The target was the CRM domain-containing protein from an endosymbiont of Galathealinum brachiosum.

Target sequence: MPLSKPQMKHLVSLTHNLKAVIMIGQNGLTENILKELEIALDFHELVKIKIASGDKGTLNQIIEQLIHKTSAEKVKAIGKTLTLFRRNTQKPKIDLPKR

Starting nanobody (VHH), numbered sequentially along the chain: QVQLQESGGGLVQAGGSLRLSCAASGTTSDIIAMGWYRQAPGKERELVAGIYLERYTKYADSVKGRFTISRDNAKNTVYLQMNSLKPEDTAVYYCAVSEYFSFLFSGEYLYWGQGTQVTVSS

A model of the two together, with the target as the first chain:
Amino acid sequence: MPLSKPQMKHLVSLTHNLKAVIMIGQNGLTENILKELEIALDFHELVKIKIASGDKGTLNQIIEQLIHKTSAEKVKAIGKTLTLFRRNTQKPKIDLPKR
Amino acid sequence: QVQLQESGGGLVQAGGSLRLSCAASGTTSDIIAMGWYRQAPGKERELVAGIYLERYTKYADSVKGRFTISRDNAKNTVYLQMNSLKPEDTAVYYCAVSEYFSFLFSGEYLYWGQGTQVTVSS
Repeated sequence: MPLSKPQMKHLVSLTHNLKAVIMIGQNGLTENILKELEIALDFHELVKIKIASGDKGTLNQIIEQLIHKTSAEKVKAIGKTLTLFRRNTQKPKIDLPKR
Repeated sequence: QVQLQESGGGLVQAGGSLRLSCAASGTTSDIIAMGWYRQAPGKERELVAGIYLERYTKYADSVKGRFTISRDNAKNTVYLQMNSLKPEDTAVYYCAVSEYFSFLFSGEYLYWGQGTQVTVSS
């Protein structure tokens, strides 16, 4: 079920103090990093990713791959950081406002 | 700015057990992943076991069922219980910690200990 506008606004507000726990370095997006991100999303729901790869074209391709492969919602992308959200319906972590 | 102190290595007979410990000190508030790598002479350093936030663990296939990783967050200490040791487990064992989850699979952005020798005789 897609996020409502109030829910997305709430998630965006949480990104200010969020620490990145995934780093994608010069080797780009690998299967190992994807496995790590899947676990982090299940564990935290809201995950900030630092993408220290090359140019802007590569950055955008990595962002598109991450969203596609995880089915997560893009909450914020600014500079070399990306914040994704994916609800864990079994063990919800973040309180979301009503739809 | 993180310092790691390993202990517990040594010489042991095949079939025996050892328990490695690694205490982290310094700027430890950002550490979310801890683990153990090993390196035998002439071989690449390989992940043995890792733990993320006390709950997610990963083991090398060669040690599954024999080794157990655990963590004491109050002491910023990670342990490796090594049972049923084999001569092929002989290596220098390195403690590693990371601010990032990517440590457990990708092996990047790690702080490393100095290493402790484990020798398993037949």

All structures and binding effects described here were predicted by computation, and none was measured.

## Trial 1: Y100G

Y100G left the binder's predicted hold on the target far looser than that of its parent, the starting design. Tyr100, in the binder's CDR3, had rested against target Ala20, Val21, Ile22 and Met23, where a loop runs into a strand. With glycine, the binder could not be placed reliably. Losing the ring probably uncovered this hydrophobic stretch, and glycine may also have made CDR3 floppier. The mutation was dropped.

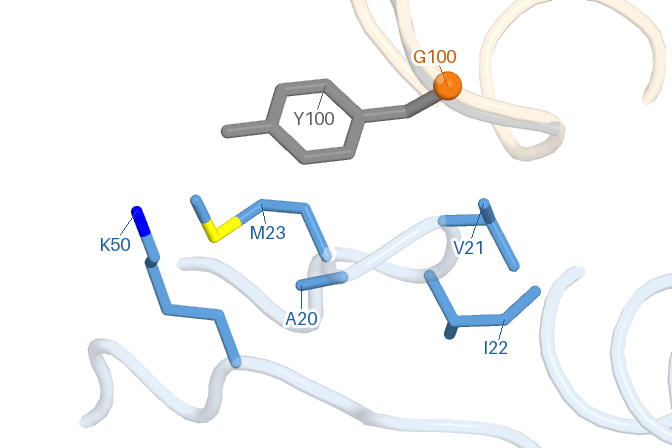
Y100G laid onto the parent's pose, with the old side chain in gray, the new residue in orange, and target Ala20 to Met23 and Lys50 in blue. Throughout, dashed lines are the polar contacts of just the one model drawn; the text follows the consensus of the predictions, so the two can differ.

## Trial 2: Y56M

Y56M made predicted binding much weaker and was not kept. Binder Tyr56, in CDR2, had leaned on Ile39 in a target helix, whereas the methionine variant had no dependable binding mode. Methionine is also hydrophobic, so the site may have needed the shape and rigidity of a ring.

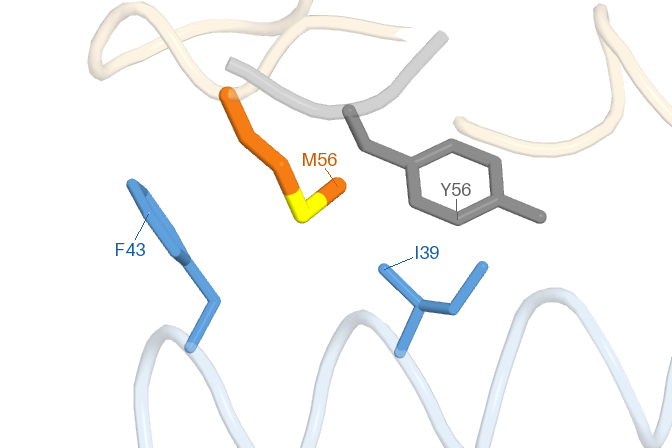
Y56M beside target Ile39 and Phe43.

## Trial 3: R55Y

R55Y brought essentially no change in modelled engagement, and the parent stayed. Binder Arg55, in CDR2, had lain against target Phe43, with its positive charge close to that of target Lys91. Tyrosine kept the Phe43 contact and removed the like-charge pairing. Either that repulsion mattered little or tyrosine brought an offsetting cost.

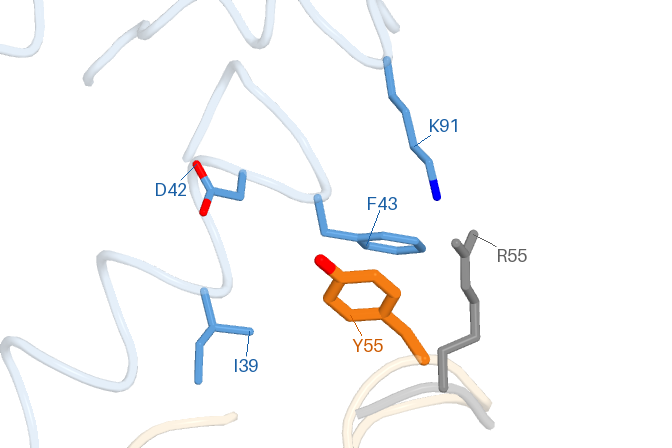
R55Y with target Ile39, Asp42, Phe43 and Lys91.

## Trial 4: E99R and Y109V

The variant carrying E99R and Y109V sharply reduced predicted binding relative to the parent. In the binder's CDR3, Glu99 had made a backbone hydrogen bond to target Lys19, and Tyr109 had touched target Met23. No trustworthy pose emerged for the variant. Arginine may have been repelled by the lysine, or valine may have been too short to reach the methionine, but the effects could not be separated. Both mutations were discarded.

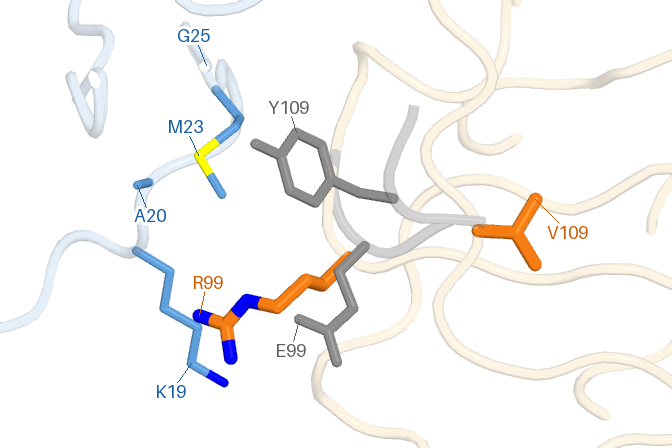
E99R and Y109V with target Lys19, Ala20, Met23 and Gly25.

## Trial 5: Y52L

For Y52L, predicted affinity went down, and the parent was retained. Binder Tyr52, in CDR2, had sat against target Phe43 and hydrogen-bonded to target His44. Leucine did neither and only grazed target Ile39. Elsewhere, binder Phe101 gained contact with target Val21, Ala40 and His44 but left Glu36, and binder Asp30 came away from target Lys19. The gains apparently did not make up for tyrosine's reach and hydroxyl group.

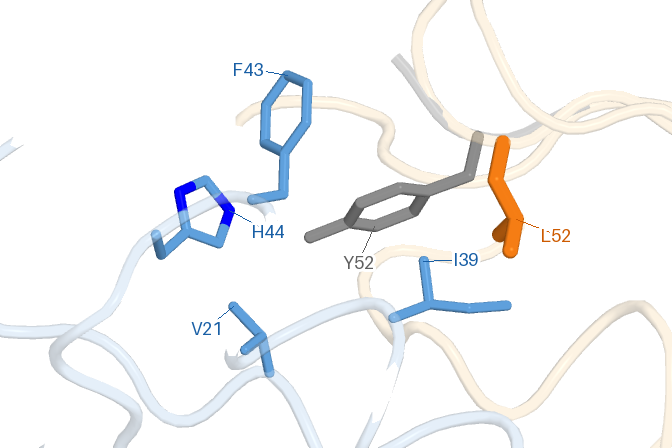
Y52L near target Val21, Ile39, Phe43 and His44.

## Trial 6: Y100E

Y100E left the modelled grip on the target much looser and was rejected. Where binder Tyr100 had covered target Ala20 to Met23, glutamate yielded no convincing complex. A carboxylate is costly to bury against nonpolar residues. Together with the glycine result, this suggested a need for hydrophobic bulk.

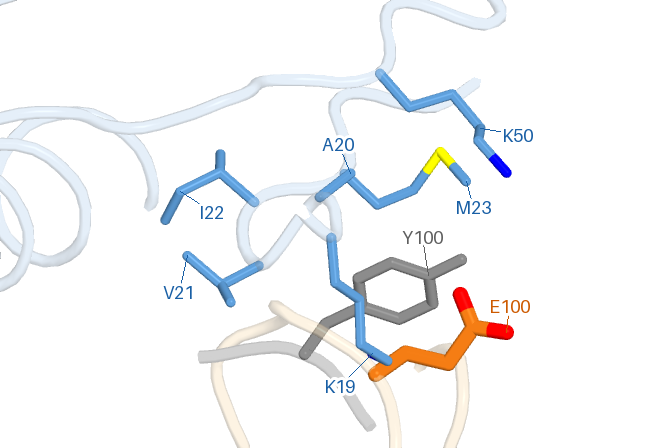
Y100E laid onto the parent's pose, with target Lys19 to Met23 and Lys50.

## Trial 7: S102I

S102I made computed binding far weaker, so serine remained. Binder Ser102, in CDR3, had only brushed target Val21 and Glu36, yet isoleucine left the binder's placement uncertain. Those light contacts did not explain so large a loss. Possibly a branched, nonpolar side chain was hard to accommodate there.

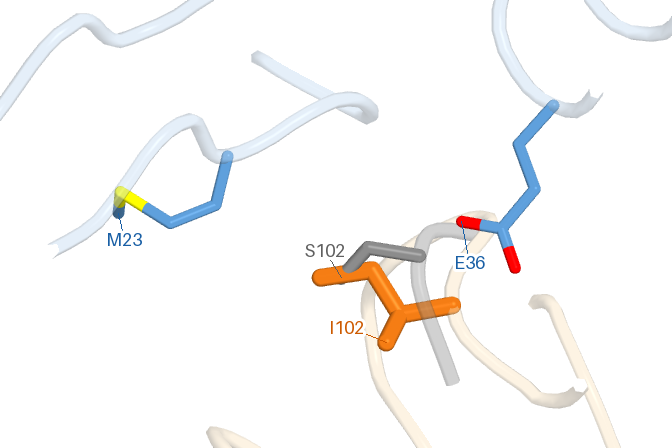
S102I with target Met23 and Glu36.

## Trial 8: R55L

The outcome of R55L for predicted engagement was an improvement, and this variant became the parent. Binder Leu55 preserved arginine's contact with target Phe43 without putting a positive charge near target Lys91. Tyrosine had done the same to no benefit, so charge removal was unlikely to be the whole explanation. The smaller aliphatic side chain may have fitted the target's phenyl ring better.

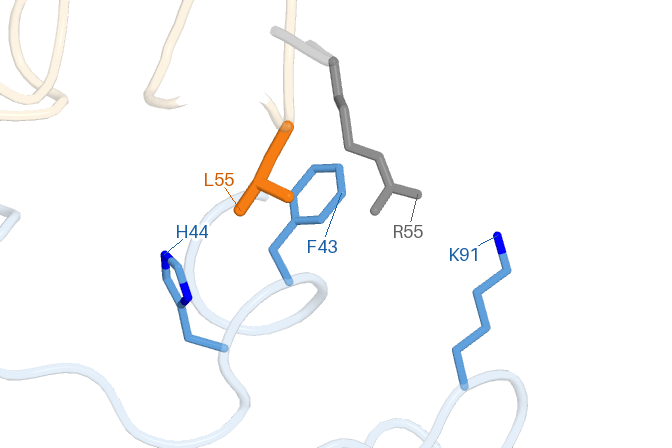
R55L beside target Phe43, His44 and Lys91.

## Trial 9: Y56N

Relative to the new parent, Y56N greatly reduced expected binding and was set aside. Binder Tyr56 had by now been touching both Ile39 and Phe43 of the target, while the asparagine variant found no reliable position. A short polar amide is a poor partner for such a surface. Since methionine had also fared badly, the aromatic ring seemed the likely requirement.

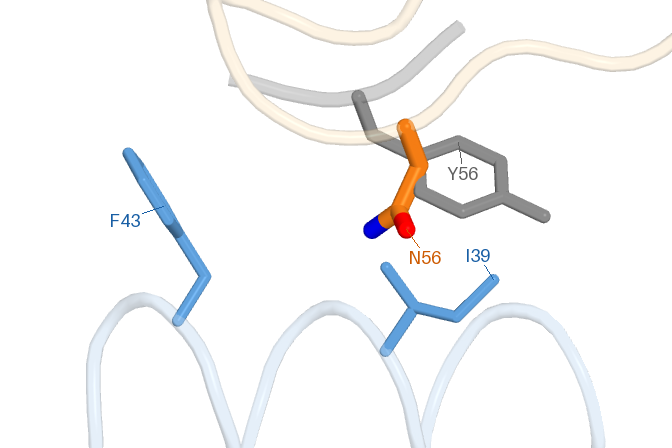
Y56N with target Ile39 and Phe43.

## Trial 10: S102N

With S102N, predicted affinity went up, and the mutation was carried forward alongside R55L. In this parent, binder Ser102 had formed a hydrogen bond to the backbone of target Met23. Asparagine kept that bond and also nestled against the same residue, while binder Phe101 gained contact with target Val21. The longer polar side chain probably reached the target strand more comfortably, while offering hydrogen bonding that isoleucine could not.

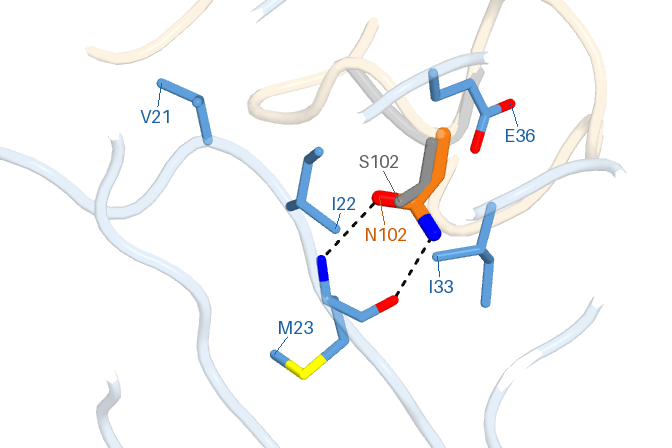
S102N among target Val21, Ile22, Met23, Ile33 and Glu36.

## Trial 11: Y100F and F101I

Y100F and F101I together left the predicted hold tighter, and both entered the parent. Binder Phe100 covered target Ala20 to Met23 as tyrosine had, suggesting that the hydroxyl was dispensable. Binder Ile101 retained the backbone-to-backbone hydrogen bond with target Val21 and still pressed against Ile22, Glu36, Ile39 and Ala40, but gave up phenylalanine's packing with Val21 and His44.

Isoleucine may have suited the space between the target's strand and helix. The contacts alone did not explain the gain, however, and neither mutation could be credited separately.

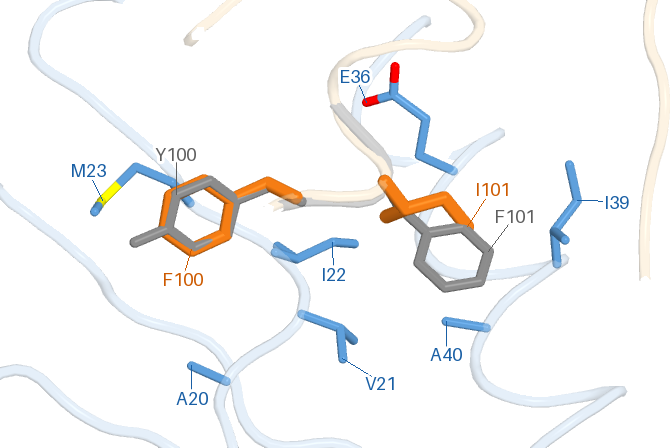
Y100F and F101I with target Ala20 to Met23, Glu36, Ile39 and Ala40.

## Trial 12: Y56V and Y109H

Y56V with Y109H made modelled binding much weaker, and neither was kept. Binder Tyr56 had contacted target Ile39 and Phe43, and binder Tyr109 had met target Met23. Neither replacement held a consistent contact.

The interface also shifted around target Lys19, which lost its backbone hydrogen bonds from binder Asp30 and Glu99 but gained a salt bridge with Asp30 and contact with binder Ile32. Binder Ile101 traded packing against target Ile22 for Val21. Reduced hydrophobic coverage was a plausible cause, although each mutation's share was unknown.

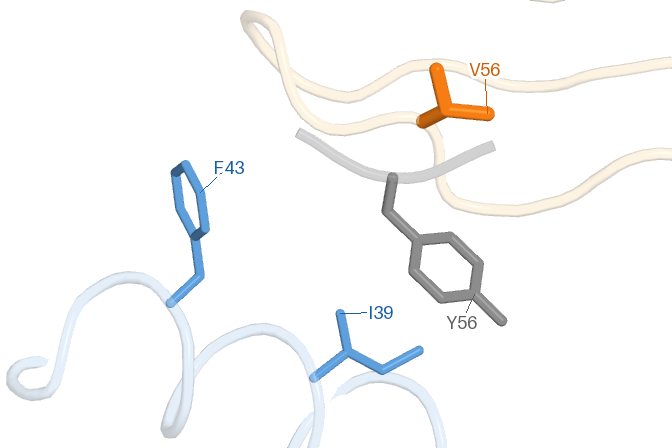
Y56V beside target Ile39 and Phe43.

## Trial 13: N102S

The reversion N102S resulted in a loss of predicted engagement, so asparagine stayed. Binder Asn102 had hydrogen-bonded to the backbone of target Met23, whereas serine now only skimmed target Glu36. Binder Ile101 also lost contact with target Ala40. Serine had made the backbone bond in an earlier parent, so asparagine's advantage may have been that it formed the bond more dependably.

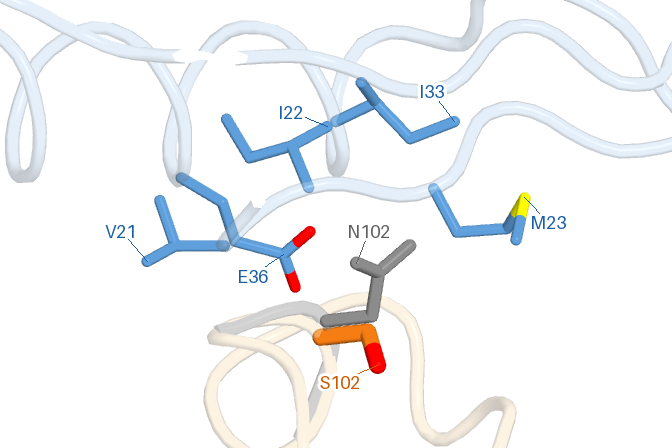
N102S among target Val21, Ile22, Met23, Ile33 and Glu36.

## Trial 14: Y52M

The Y52M variant severely reduced computed binding compared with the parent and was dropped. Binder Tyr52 had both touched and hydrogen-bonded to target His44, but methionine made no lasting contact. Binder Leu53 picked up contact with that histidine, while binder Ile101 lost target Ala40. As with leucine at position 52, hydrophobicity alone seemed unable to replace a ring bearing a hydrogen-bonding group.

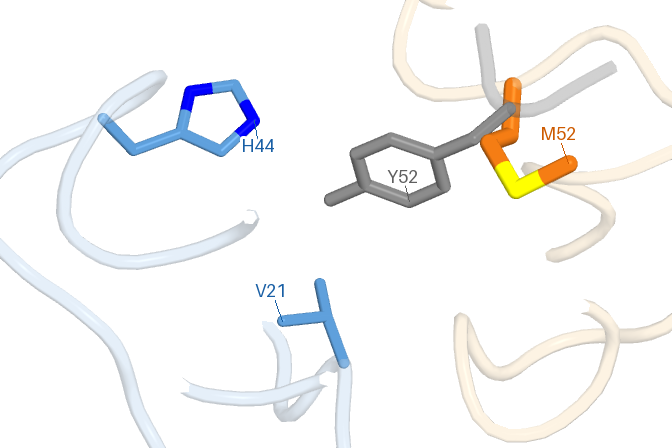
Y52M with target Val21 and His44.

## Trial 15: F100G

For F100G, predicted affinity fell steeply, and phenylalanine was retained. Binder Phe100 had spanned target Ala20 to Met23, while glycine made only glancing contact with Val21 and Met23. Binder Asp30 and Glu99 lost their backbone hydrogen bonds to target Lys19. A new salt bridge from Asp30 to that lysine and a hydrogen bond from binder Tyr109 to the backbone of target Gly25 did not compensate. The ring probably both covered the strand and steadied neighbouring contacts.

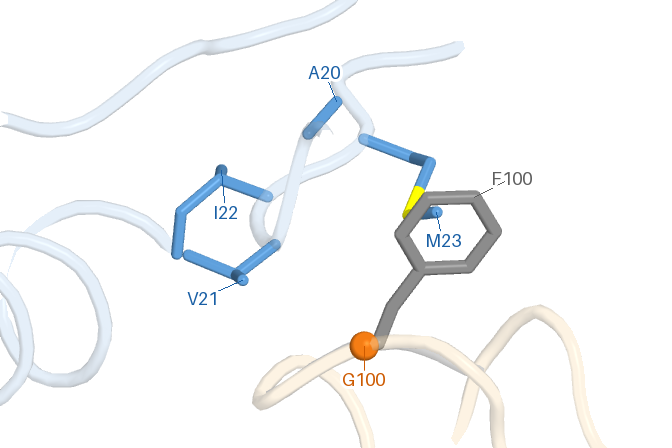
F100G against target Ala20, Val21, Ile22 and Met23.

## Trial 16: L104G and E108K

L104G and E108K left the expected hold far looser, and the parent stood. In the binder's CDR3, Leu104 had lightly touched target Glu36 and Ile39, and Glu108 had just reached target Asn27. Neither new residue kept a stable contact. Backbone hydrogen bonds also disappeared from binder Asp30 and Glu99 to target Lys19, and from binder Phe105 to target Asn32. Added flexibility, charge reversal or both may have disturbed the shape of CDR3.

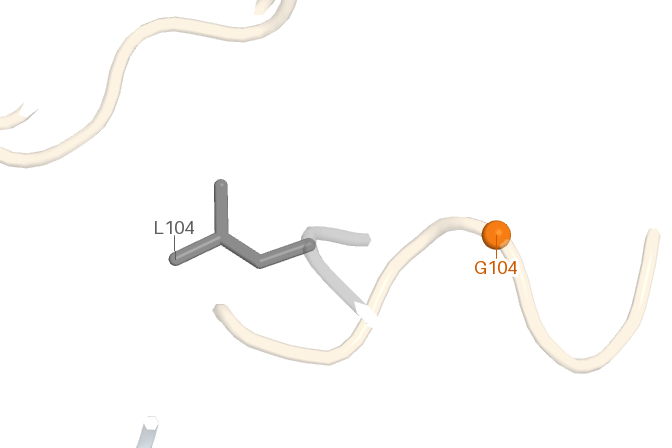
L104G with the parent binder laid onto the new pose and no target residue near enough to be drawn.

## The final design and what the target favored

The best design carried R55L, Y100F, F101I and S102N. It was predicted to bind far better than the starting nanobody, and its interface was modelled with confidence.

Final sequence: QVQLQESGGGLVQAGGSLRLSCAASGTTSDIIAMGWYRQAPGKERELVAGIYLELYTKYADSVKGRFTISRDNAKNTVYLQMNSLKPEDTAVYYCAVSEFINFLFSGEYLYWGQGTQVTVSS

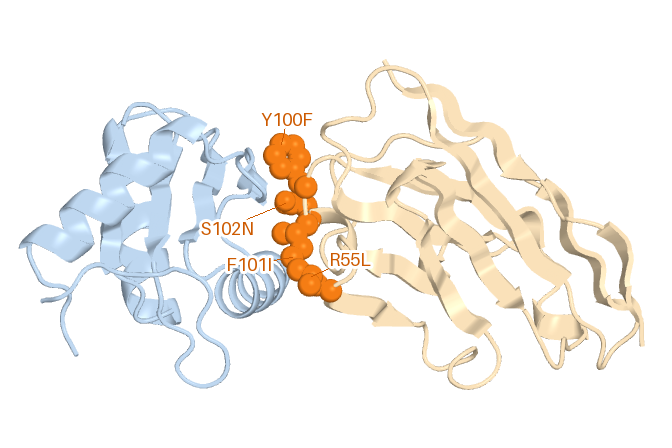
The whole final complex, with the target in pale blue, the binder in pale orange and the side chains that differ from the start as orange spheres.

The predictions favored a CDR3 that combined hydrophobic coverage with hydrogen bonds to the target backbone. That meant an aromatic ring at binder position 100 over target Ala20 to Met23, a hydrophobic residue such as isoleucine at 101 with its backbone paired to target Val21, and asparagine at 102 bonded to the backbone of target Met23. In CDR2, they favored tyrosine at 52 for target His44, leucine at 55 for target Phe43, and tyrosine at 56 for target Ile39 and Phe43.

Binder Phe105 lay along the target helix from Asn32 to Ile39, binder Ser106 bonded to target Glu36, and CDR1 residues Asp30 and Ile32 met target Lys19 and Val21, respectively. These positions were never varied. Binder Glu99 and Tyr109, which contacted target Lys19 and Met23, were changed only in double mutants, so their individual requirements remained open.

The predictions argued against glycine or glutamate at binder position 100, nonaromatic replacements at 52 and 56, and a branched hydrophobe at 102. They also called for caution with CDR3 residues that scarcely touched the target, since changing those could still cost much of the predicted binding.